# Helix 2 and helix 3 substitutions in a three-digit-free minibinder review: R40N to R40LThe target is a putative ATPase with chaperone activity, from Bacillaceae.

Target sequence: MCAKVTSIGLKGMEGYRLNVEVKTFVGNDSIRIVGLPDAAVKESKERISAALRSLGYTINGQRIIINLSPSEQKKSGPMFDLPMAIGVLLSLKEMVISIPENYGFIGALSLDGAIVPVEGMLPAVLSAKKLGIKRLYMPYDEKQPILEIEGLEIIYTSSLREVIENLEGRGGALFTPKTDKIDSHQSNYIDFQQVIGHWDTKKAMEVAAAGNTMC

Starting minibinder: MRKEKIAELRKRPEEKIEGFPEEFRELIRAFPDDPDDLYRAQAVLKYAEYFYKKHEEENHHFSPEIREAYEELIKAAEEQIRLAREKRAAQ

Structure prediction before any mutation:
Amino acid sequence: MCAKVTSIGLKGMEGYRLNVEVKTFVGNDSIRIVGLPDAAVKESKERISAALRSLGYTINGQRIIINLSPSEQKKSGPMFDLPMAIGVLLSLKEMVISIPENYGFIGALSLDGAIVPVEGMLPAVLSAKKLGIKRLYMPYDEKQPILEIEGLEIIYTSSLREVIENLEGRGGALFTPKTDKIDSHQSNYIDFQQVIGHWDTKKAMEVAAAGNTMC
Amino acid sequence: MRKEKIAELRKRPEEKIEGFPEEFRELIRAFPDDPDDLYRAQAVLKYAEYFYKKHEEENHHFSPEIREAYEELIKAAEEQIRLAREKRAAQ
């Protein structure tokens, strides 16, 4: 059971294509990250485990290995939580979909599965096109502009659940934050029951409350 | 002329732009060298306009030097977008 997810790593102002490869084995509950992760990247396993459990996913009885390539590149920063969590879900077959290679993911995870803004949004966006990324899932951040850029589709996200729903075809536009002079009313809100009909009711109610707030 | 000003500011990451906001410093470094790079020019413009506008709304004081630098960056990005679009239309 092996999954591959694309992200963007940063070396100064230059982005490089980072591949998250996840393989799962029967074993004790464990996540190990390899491929020259720094201490902060190694701590992602704790956030990923907690976020997945808070959404009702379990890694019990699983030994999970996450490889970050290119192997020779030192990886730093917390921006890889999101692509790693997606890779884990794919490897466990909790998501049964094919993610195009031109989708990229960046974002940090809170312990409850919220997606937290990270530094490096601008360099990542600037690098995405030359790295062959056509759709970029990245954190919503009220302190940053909402971009409409020719050549890149940006999906702003605030939770791992929202990303999962979007990837499974149940969510249209995940988020339409308020902007000062632009009334962005183009979000396609999917019917609450249609989007989350196979989650347990408690989690569905939590997502619906968050998804109905426009800022 | 605007490109010359931006190139001068870009050299300053190691020298004199420490007093500029971090987001501005990132934008100066990101401004495209390739005059036909419509993608990067658009990103730079949208970020610069957002931060410049947000500063004005929060009633903060840019120094005259920083304000002028933002305005020059915005104008340079706008011109580069216009020129790149004209070139593509002529093809």

Everything below was computed rather than measured: the structures are predictions, and each change in binding reflects how a structure prediction model rated that variant's interface.

## R40N

The first design replaced the arginine at position 40, on helix 3 of the binder, with asparagine. After R40N, the binder was predicted to show a large loss in affinity relative to the starting design, which was the running best at this point. In that design, R40 lay against the target's L126. With N40, the model could not settle on a reliable placement for the binder, so there are no new contacts to read. A likely reason is reach: asparagine is much shorter than arginine and offers little nonpolar surface to a leucine. The substitution was dropped.

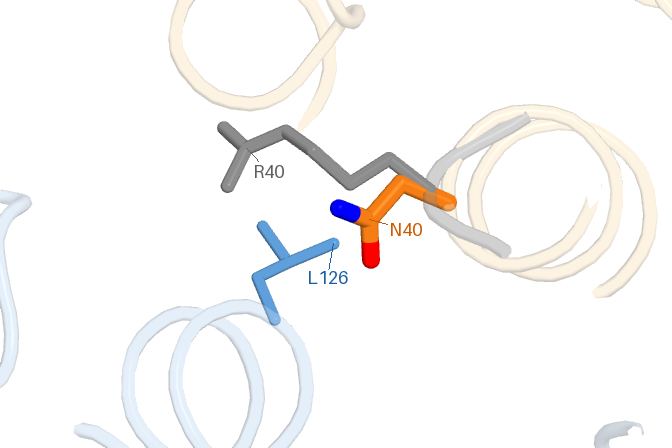
R40N on the binder, with the old side chain in gray, the new one in orange and the target's L126 in blue. The close-ups each come from a single predicted structure, whose polar contacts are dashed; the text goes by what most predictions agree on, which may be fewer bonds.

## K46Q

The next design changed the lysine at position 46, also on helix 3, to glutamine. For binding to the target, K46Q was predicted to be beneficial, by a clear margin. K46 had rested against the target's L147. Q46 kept that contact, and its side chain added a hydrogen bond to the backbone of E148. The binder also shifted slightly on the target, and L27 on helix 2 lost its contact with L122. The new hydrogen bond probably outweighed that loss, since glutamine is polar and can pair with exposed backbone while still covering L147. K46Q was carried forward and became part of the running best.

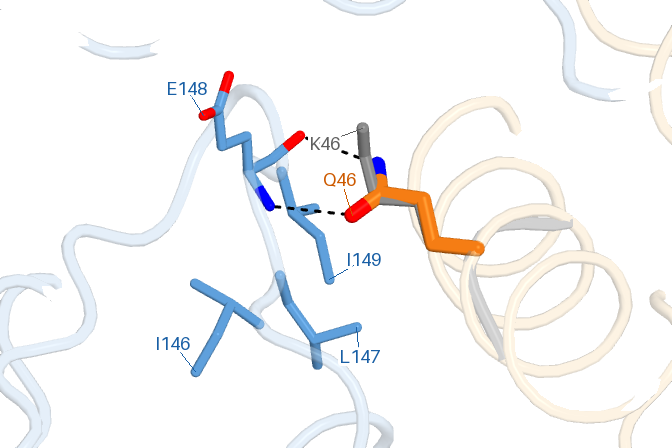
K46Q on the binder, shown with target residues I146, L147, E148 and I149.

## Q42V

Here the glutamine at position 42, one helical turn before position 46, became valine. The short version for Q42V: likely much worse binding than the running best. Q42 had lain against the target's I149 and E150, and its side chain had formed a hydrogen bond to the backbone of E150. With V42, no trustworthy placement of the binder emerged. Valine's side chain cannot form hydrogen bonds, so losing that link is a plausible cause, although one lost bond may not account for so large a drop. The running best kept Q42.

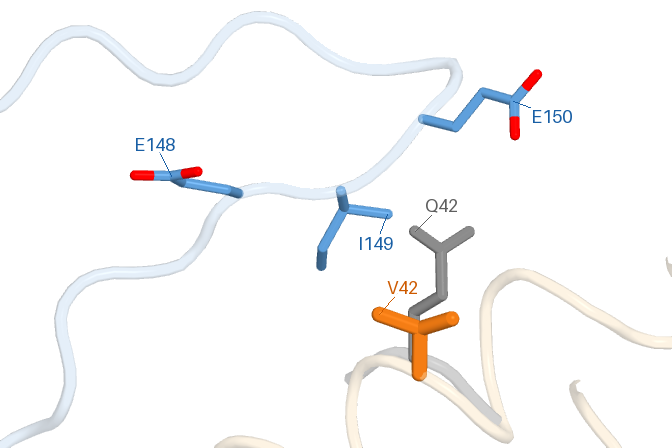
Q42V on the binder, shown with target residues E148, I149 and E150.

## E26L

This design moved to helix 2 and replaced the glutamate at position 26 with leucine. With E26L made, binding to the target was predicted to be poorer than the running best, though the drop was not among the large ones. E26 had touched the target's L122. In the new pose, which shifted a little, L26 sat against M13 instead, and the neighboring L27 took up contact with L122. On paper that looks like a fair exchange of nonpolar contacts, so the contacts do not explain the loss. The substitution was not kept.

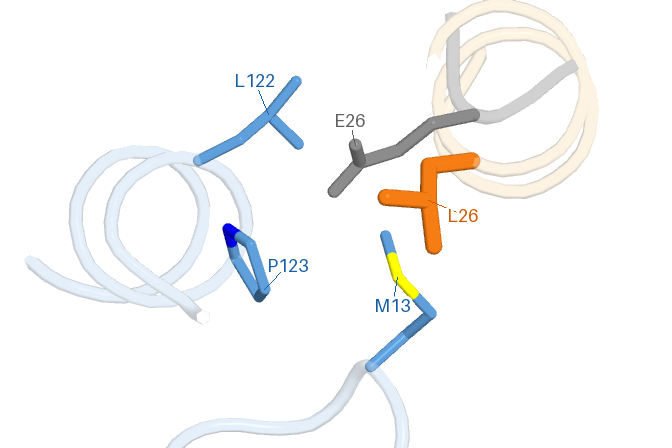
E26L on the binder, shown with target residues M13, L122 and P123.

## Q46Y

Position 46 was changed again, this time from the glutamine of the running best to tyrosine. Flagging Q46Y: probably much looser than the running best. Q46 had covered L147 and held its hydrogen bond to the backbone of E148. With Y46, the model gave no dependable pose, so the fate of either contact is unknown. Tyrosine is polar at its tip but much bulkier than glutamine, and size is the likelier problem at this spot. Q46 stayed.

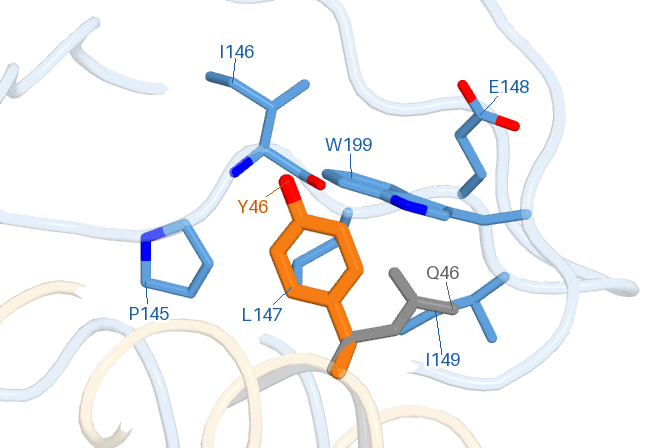
Q46Y on the binder, shown with target residues P145, I146, L147, E148, I149 and W199.

## Q42R and F51P

Two substitutions on helix 3 came together in this design: glutamine to arginine at position 42, and phenylalanine to proline at position 51. The pair likely made the binder a much looser one than the running best. Before the change, Q42 contacted I149 and E150 and hydrogen-bonded to the backbone of E150, while F51 only grazed K143 and Q144. Afterwards the binder could not be placed with confidence. Proline tends to disrupt helices, which may have mattered more than the lost side chain at position 51, but the design does not separate the two changes. Neither was carried forward.

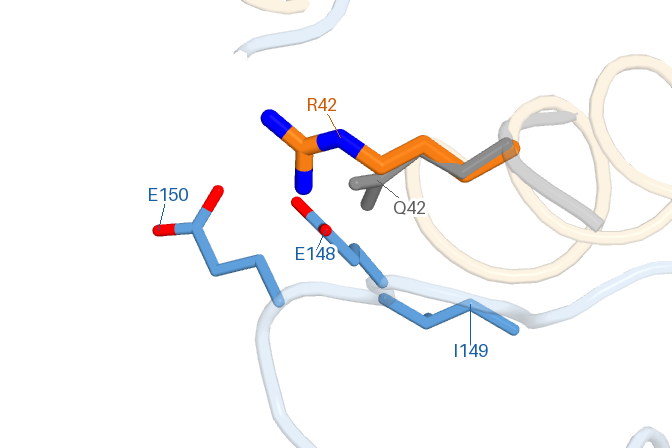
Q42R on the binder, shown with target residues E148, I149 and E150.

## Y50S and K54R

This design also paired two helix 3 substitutions, tyrosine to serine at position 50 and lysine to arginine at position 54. After Y50S and K54R, the binder was predicted to show a large loss in affinity relative to the running best. Y50 had covered the target's K143, Q144 and P145, with a side-chain hydrogen bond to the backbone of E142. K54 had made only slight contact with K143. The variant yielded no pose that could be relied on. Serine is far smaller than tyrosine and would leave much of that surface uncovered, so Y50S is the natural suspect, but the pairing leaves this unproven. Both original residues were retained.

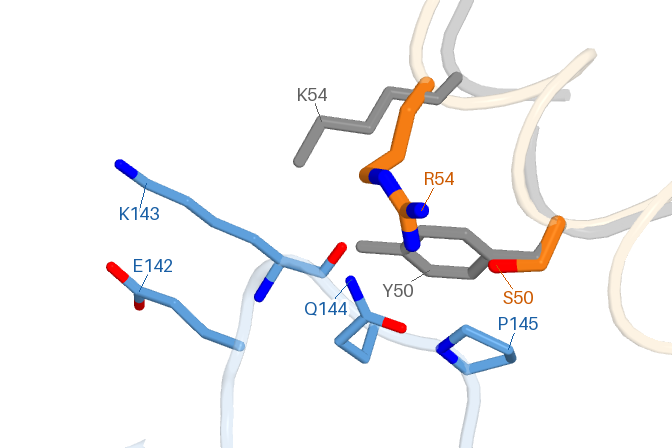
Y50S and K54R on the binder, shown with target residues E142, K143, Q144 and P145.

## Y39F

At position 39, near the start of helix 3, tyrosine became phenylalanine, a change that removes only the hydroxyl group. For binding to the target, Y39F was predicted to be neutral. Y39 had touched V125, L126, K129, I149 and L152 and hydrogen-bonded to the backbone of V125. F39 kept all five contacts but lost the hydrogen bond. The pose shifted, and R88 on helix 4, previously close to the like-charged K129, formed a salt bridge with the target's E150. That gain may have offset the lost hydrogen bond. With no predicted advantage, the substitution was left out.

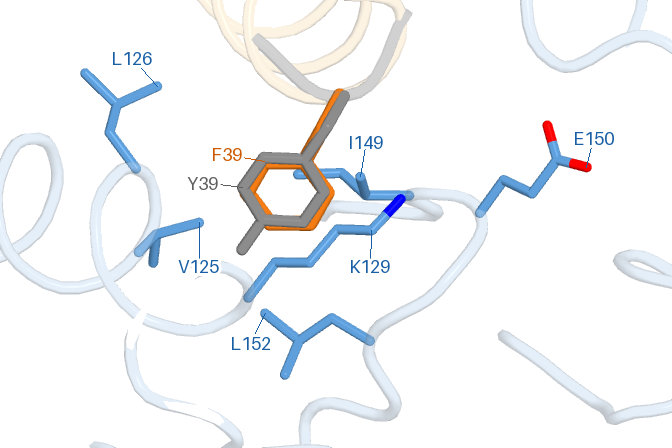
Y39F on the binder, shown with target residues V125, L126, K129, I149, E150 and L152.

## E49A

Glutamate 49, on helix 3, was replaced by alanine. The short version for E49A: likely no change. E49 had no lasting contact with the target, and A49 did little more than brush V195 after a small shift in pose. A side chain that was contributing no steady contact probably had little to lose by being shortened. The running best kept E49.

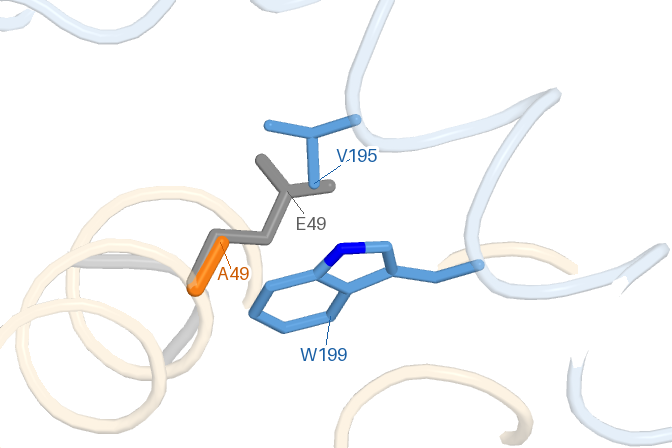
E49A on the binder, shown with target residues V195 and W199.

## E26Q and Y50F

This design combined glutamate to glutamine at position 26, on helix 2, with tyrosine to phenylalanine at position 50, on helix 3. With both made, binding to the target was predicted to be better than the running best. Position 26 moved from contact with L122 to contact with M13. F50 gave up the hydrogen bond to the backbone of E142 but still covered K143, Q144 and P145. As the pose shifted, L27 gained contact with L122, and A30 with L126. Those added nonpolar contacts on helix 2 may explain the improvement, but nothing here shows which substitution brought it about. Both were carried forward.

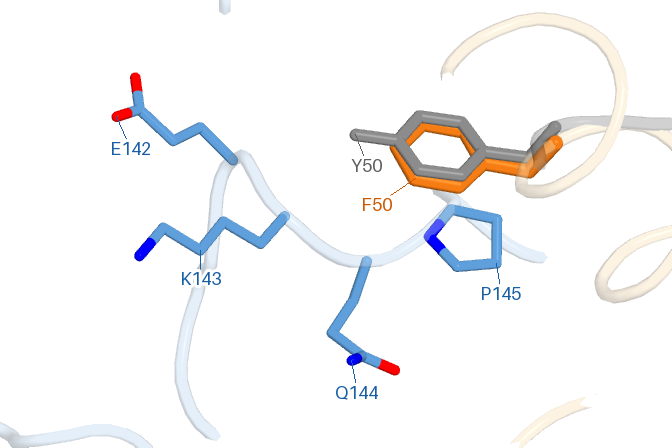
Y50F on the binder, shown with target residues E142, K143, Q144 and P145.

## R40N and Y47N

Asparagine returned at position 40, now joined by a second asparagine in place of tyrosine at position 47, both on helix 3. Flagging R40N with Y47N: probably much looser than the running best. In the current pose R40 made only light contact with L126, whereas Y47 covered L122, P145 and L147. No reliable pose was found for the variant. Asparagine is too small and polar to replace tyrosine's broad contact with those nonpolar residues, but R40N had already been predicted to cause a large loss by itself, so the share due to Y47N cannot be judged. Both substitutions were dropped.

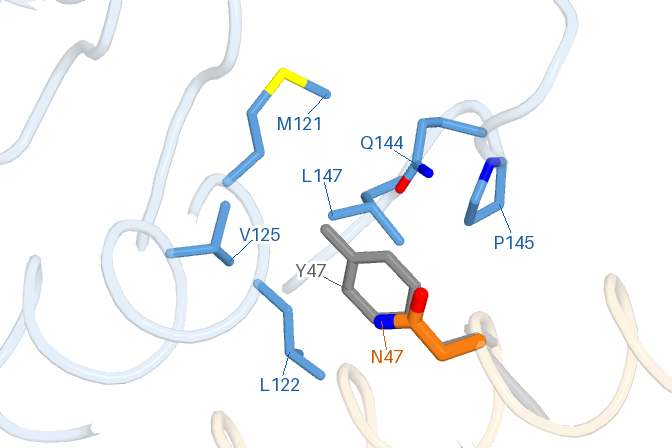
Y47N on the binder, shown with target residues M121, L122, V125, Q144, P145 and L147.

## A43I

Alanine 43, on helix 3, was changed to isoleucine. A43I likely made the binder a tighter one than the running best. The small A43 had only skimmed L126 and I149. I43 made fuller contact with both and reached V125 as well. The pose shifted, and Y47 gained a hydrogen bond to the target's Q144. A larger nonpolar side chain facing three nonpolar residues is a simple explanation for the gain, perhaps helped by the new hydrogen bond. A43I joined the running best.

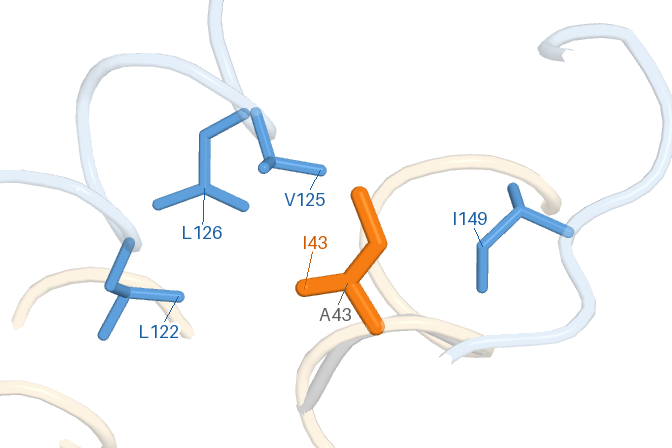
A43I on the binder, shown with target residues L122, V125, L126 and I149.

## F50Q

The phenylalanine now at position 50 was replaced by glutamine. After F50Q, the binder was predicted to show a large loss in affinity relative to the running best. F50 had lain over K143, Q144 and P145. In the variant the binder adopted a different pose, with Q50 hydrogen-bonded to the target's E119 and its earlier contacts gone. Glutamine lacks the aromatic surface that had covered this loop, which probably weakened the original placement. F50 was retained.

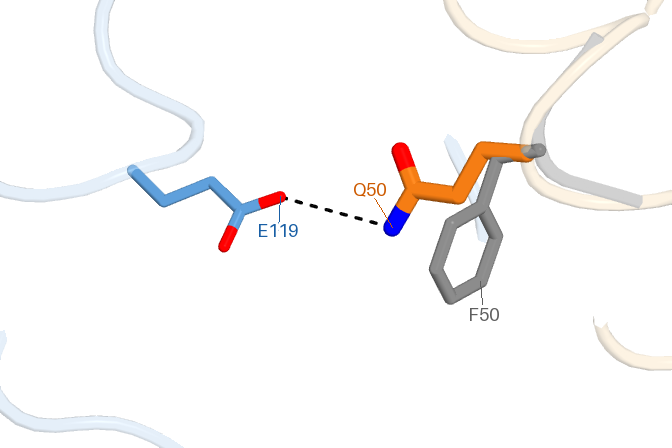
F50Q on the binder, shown with target residue E119.

## Q46F and Y47L

Two neighbors on helix 3 changed together: glutamine to phenylalanine at position 46 and tyrosine to leucine at position 47. For binding to the target, the pair was predicted to be strongly detrimental. Q46 had contacted L147 and hydrogen-bonded to the backbone of E148. Y47 had covered L122, P145 and L147 and hydrogen-bonded to Q144. The model found no convincing pose for the variant. Neither new side chain can form hydrogen bonds, and the bulk of an aromatic ring at position 46 had already coincided with a large predicted loss in Q46Y. The two effects cannot be separated here. The running best was unchanged.

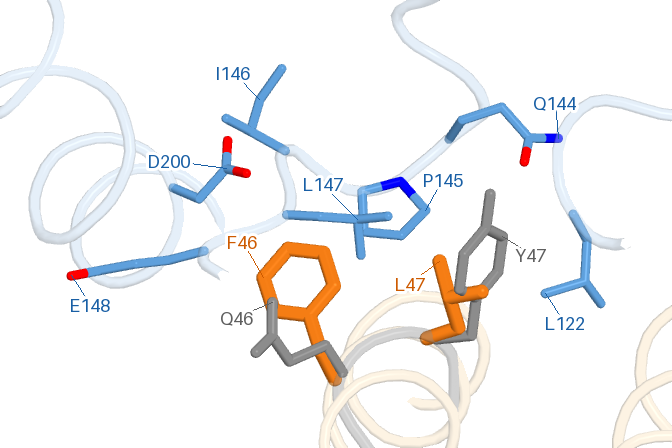
Q46F and Y47L on the binder, shown with target residues L122, Q144, P145, I146, L147, E148 and D200.

## R40L

Position 40 was tested once more, with leucine replacing arginine. The short version for R40L: likely no change from the running best. Both R40 and L40 rested against L126, and after a small shift Q26 also touched L122. Leucine, though uncharged, still offers nonpolar surface to L126, which suggests that this contact matters more than the positive charge. R40 was kept.

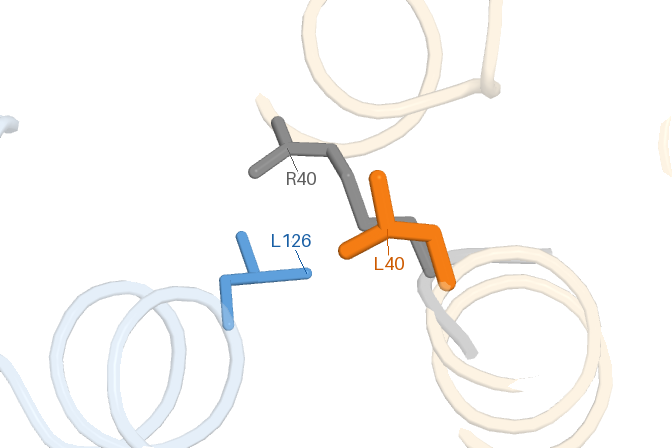
R40L on the binder, shown with target residue L126.

## The best design overall

The best design carried K46Q, E26Q, Y50F and A43I. It was predicted to bind far better than the starting design, with a confidently modelled interface.

Final minibinder: MRKEKIAELRKRPEEKIEGFPEEFRQLIRAFPDDPDDLYRAQIVLQYAEFFYKKHEEENHHFSPEIREAYEELIKAAEEQIRLAREKRAAQ

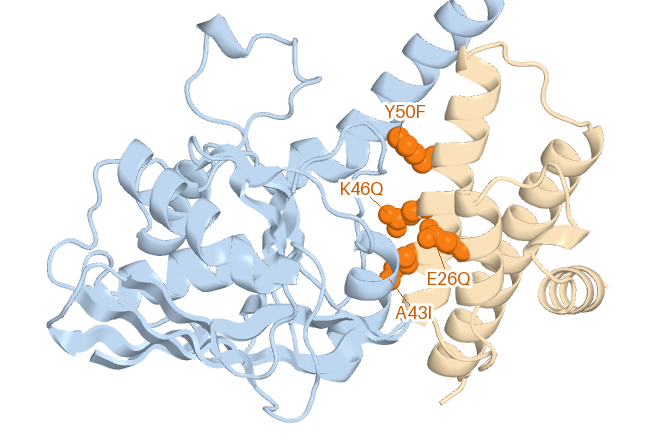
The whole final complex, with the target in pale blue, the binder in pale orange and the side chains that differ from the start as orange spheres.

## What this target wants from a binder

The predictions favor a binder whose helix 3 carries most of the interface, supported by L27 and A30 on helix 2. The target presents nonpolar residues on a helix, chiefly L122, V125 and L126, beside a loop running from E142 to L152 that mixes nonpolar side chains with accessible backbone.

Against the helix, position 43 favors a sizeable nonpolar side chain such as isoleucine. Position 40 needs enough length and nonpolar surface to cover L126; arginine and leucine were predicted to be equivalent, while asparagine fared far worse. Position 39 suits an aromatic residue, with or without the hydroxyl.

Along the loop, position 46 favors glutamine, which can cover L147 and hydrogen-bond to the backbone of E148. Lysine was predicted to be weaker, and bulky aromatics are best avoided, although phenylalanine was tried only alongside Y47L. Position 42 is best left as glutamine: valine fared far worse, while arginine was tested only with F51P. Position 50 favors an aromatic ring over K143, Q144 and P145. Glutamine there was predicted to be much worse, and serine failed in a paired design. Whether phenylalanine truly beats tyrosine remains open, because Y50F arrived with E26Q.

Tyrosine at position 47 has broad contacts and is worth keeping, but both of its replacements came with other changes. At position 26, leucine was predicted to be worse than glutamate, and glutamine is acceptable within the improved pair. Position 49 appears free to vary, at least to alanine. R88 remains close to the like-charged K129, and the salt bridge to E150 seen with Y39F brought no net predicted gain, so that corner offers no clear lesson yet.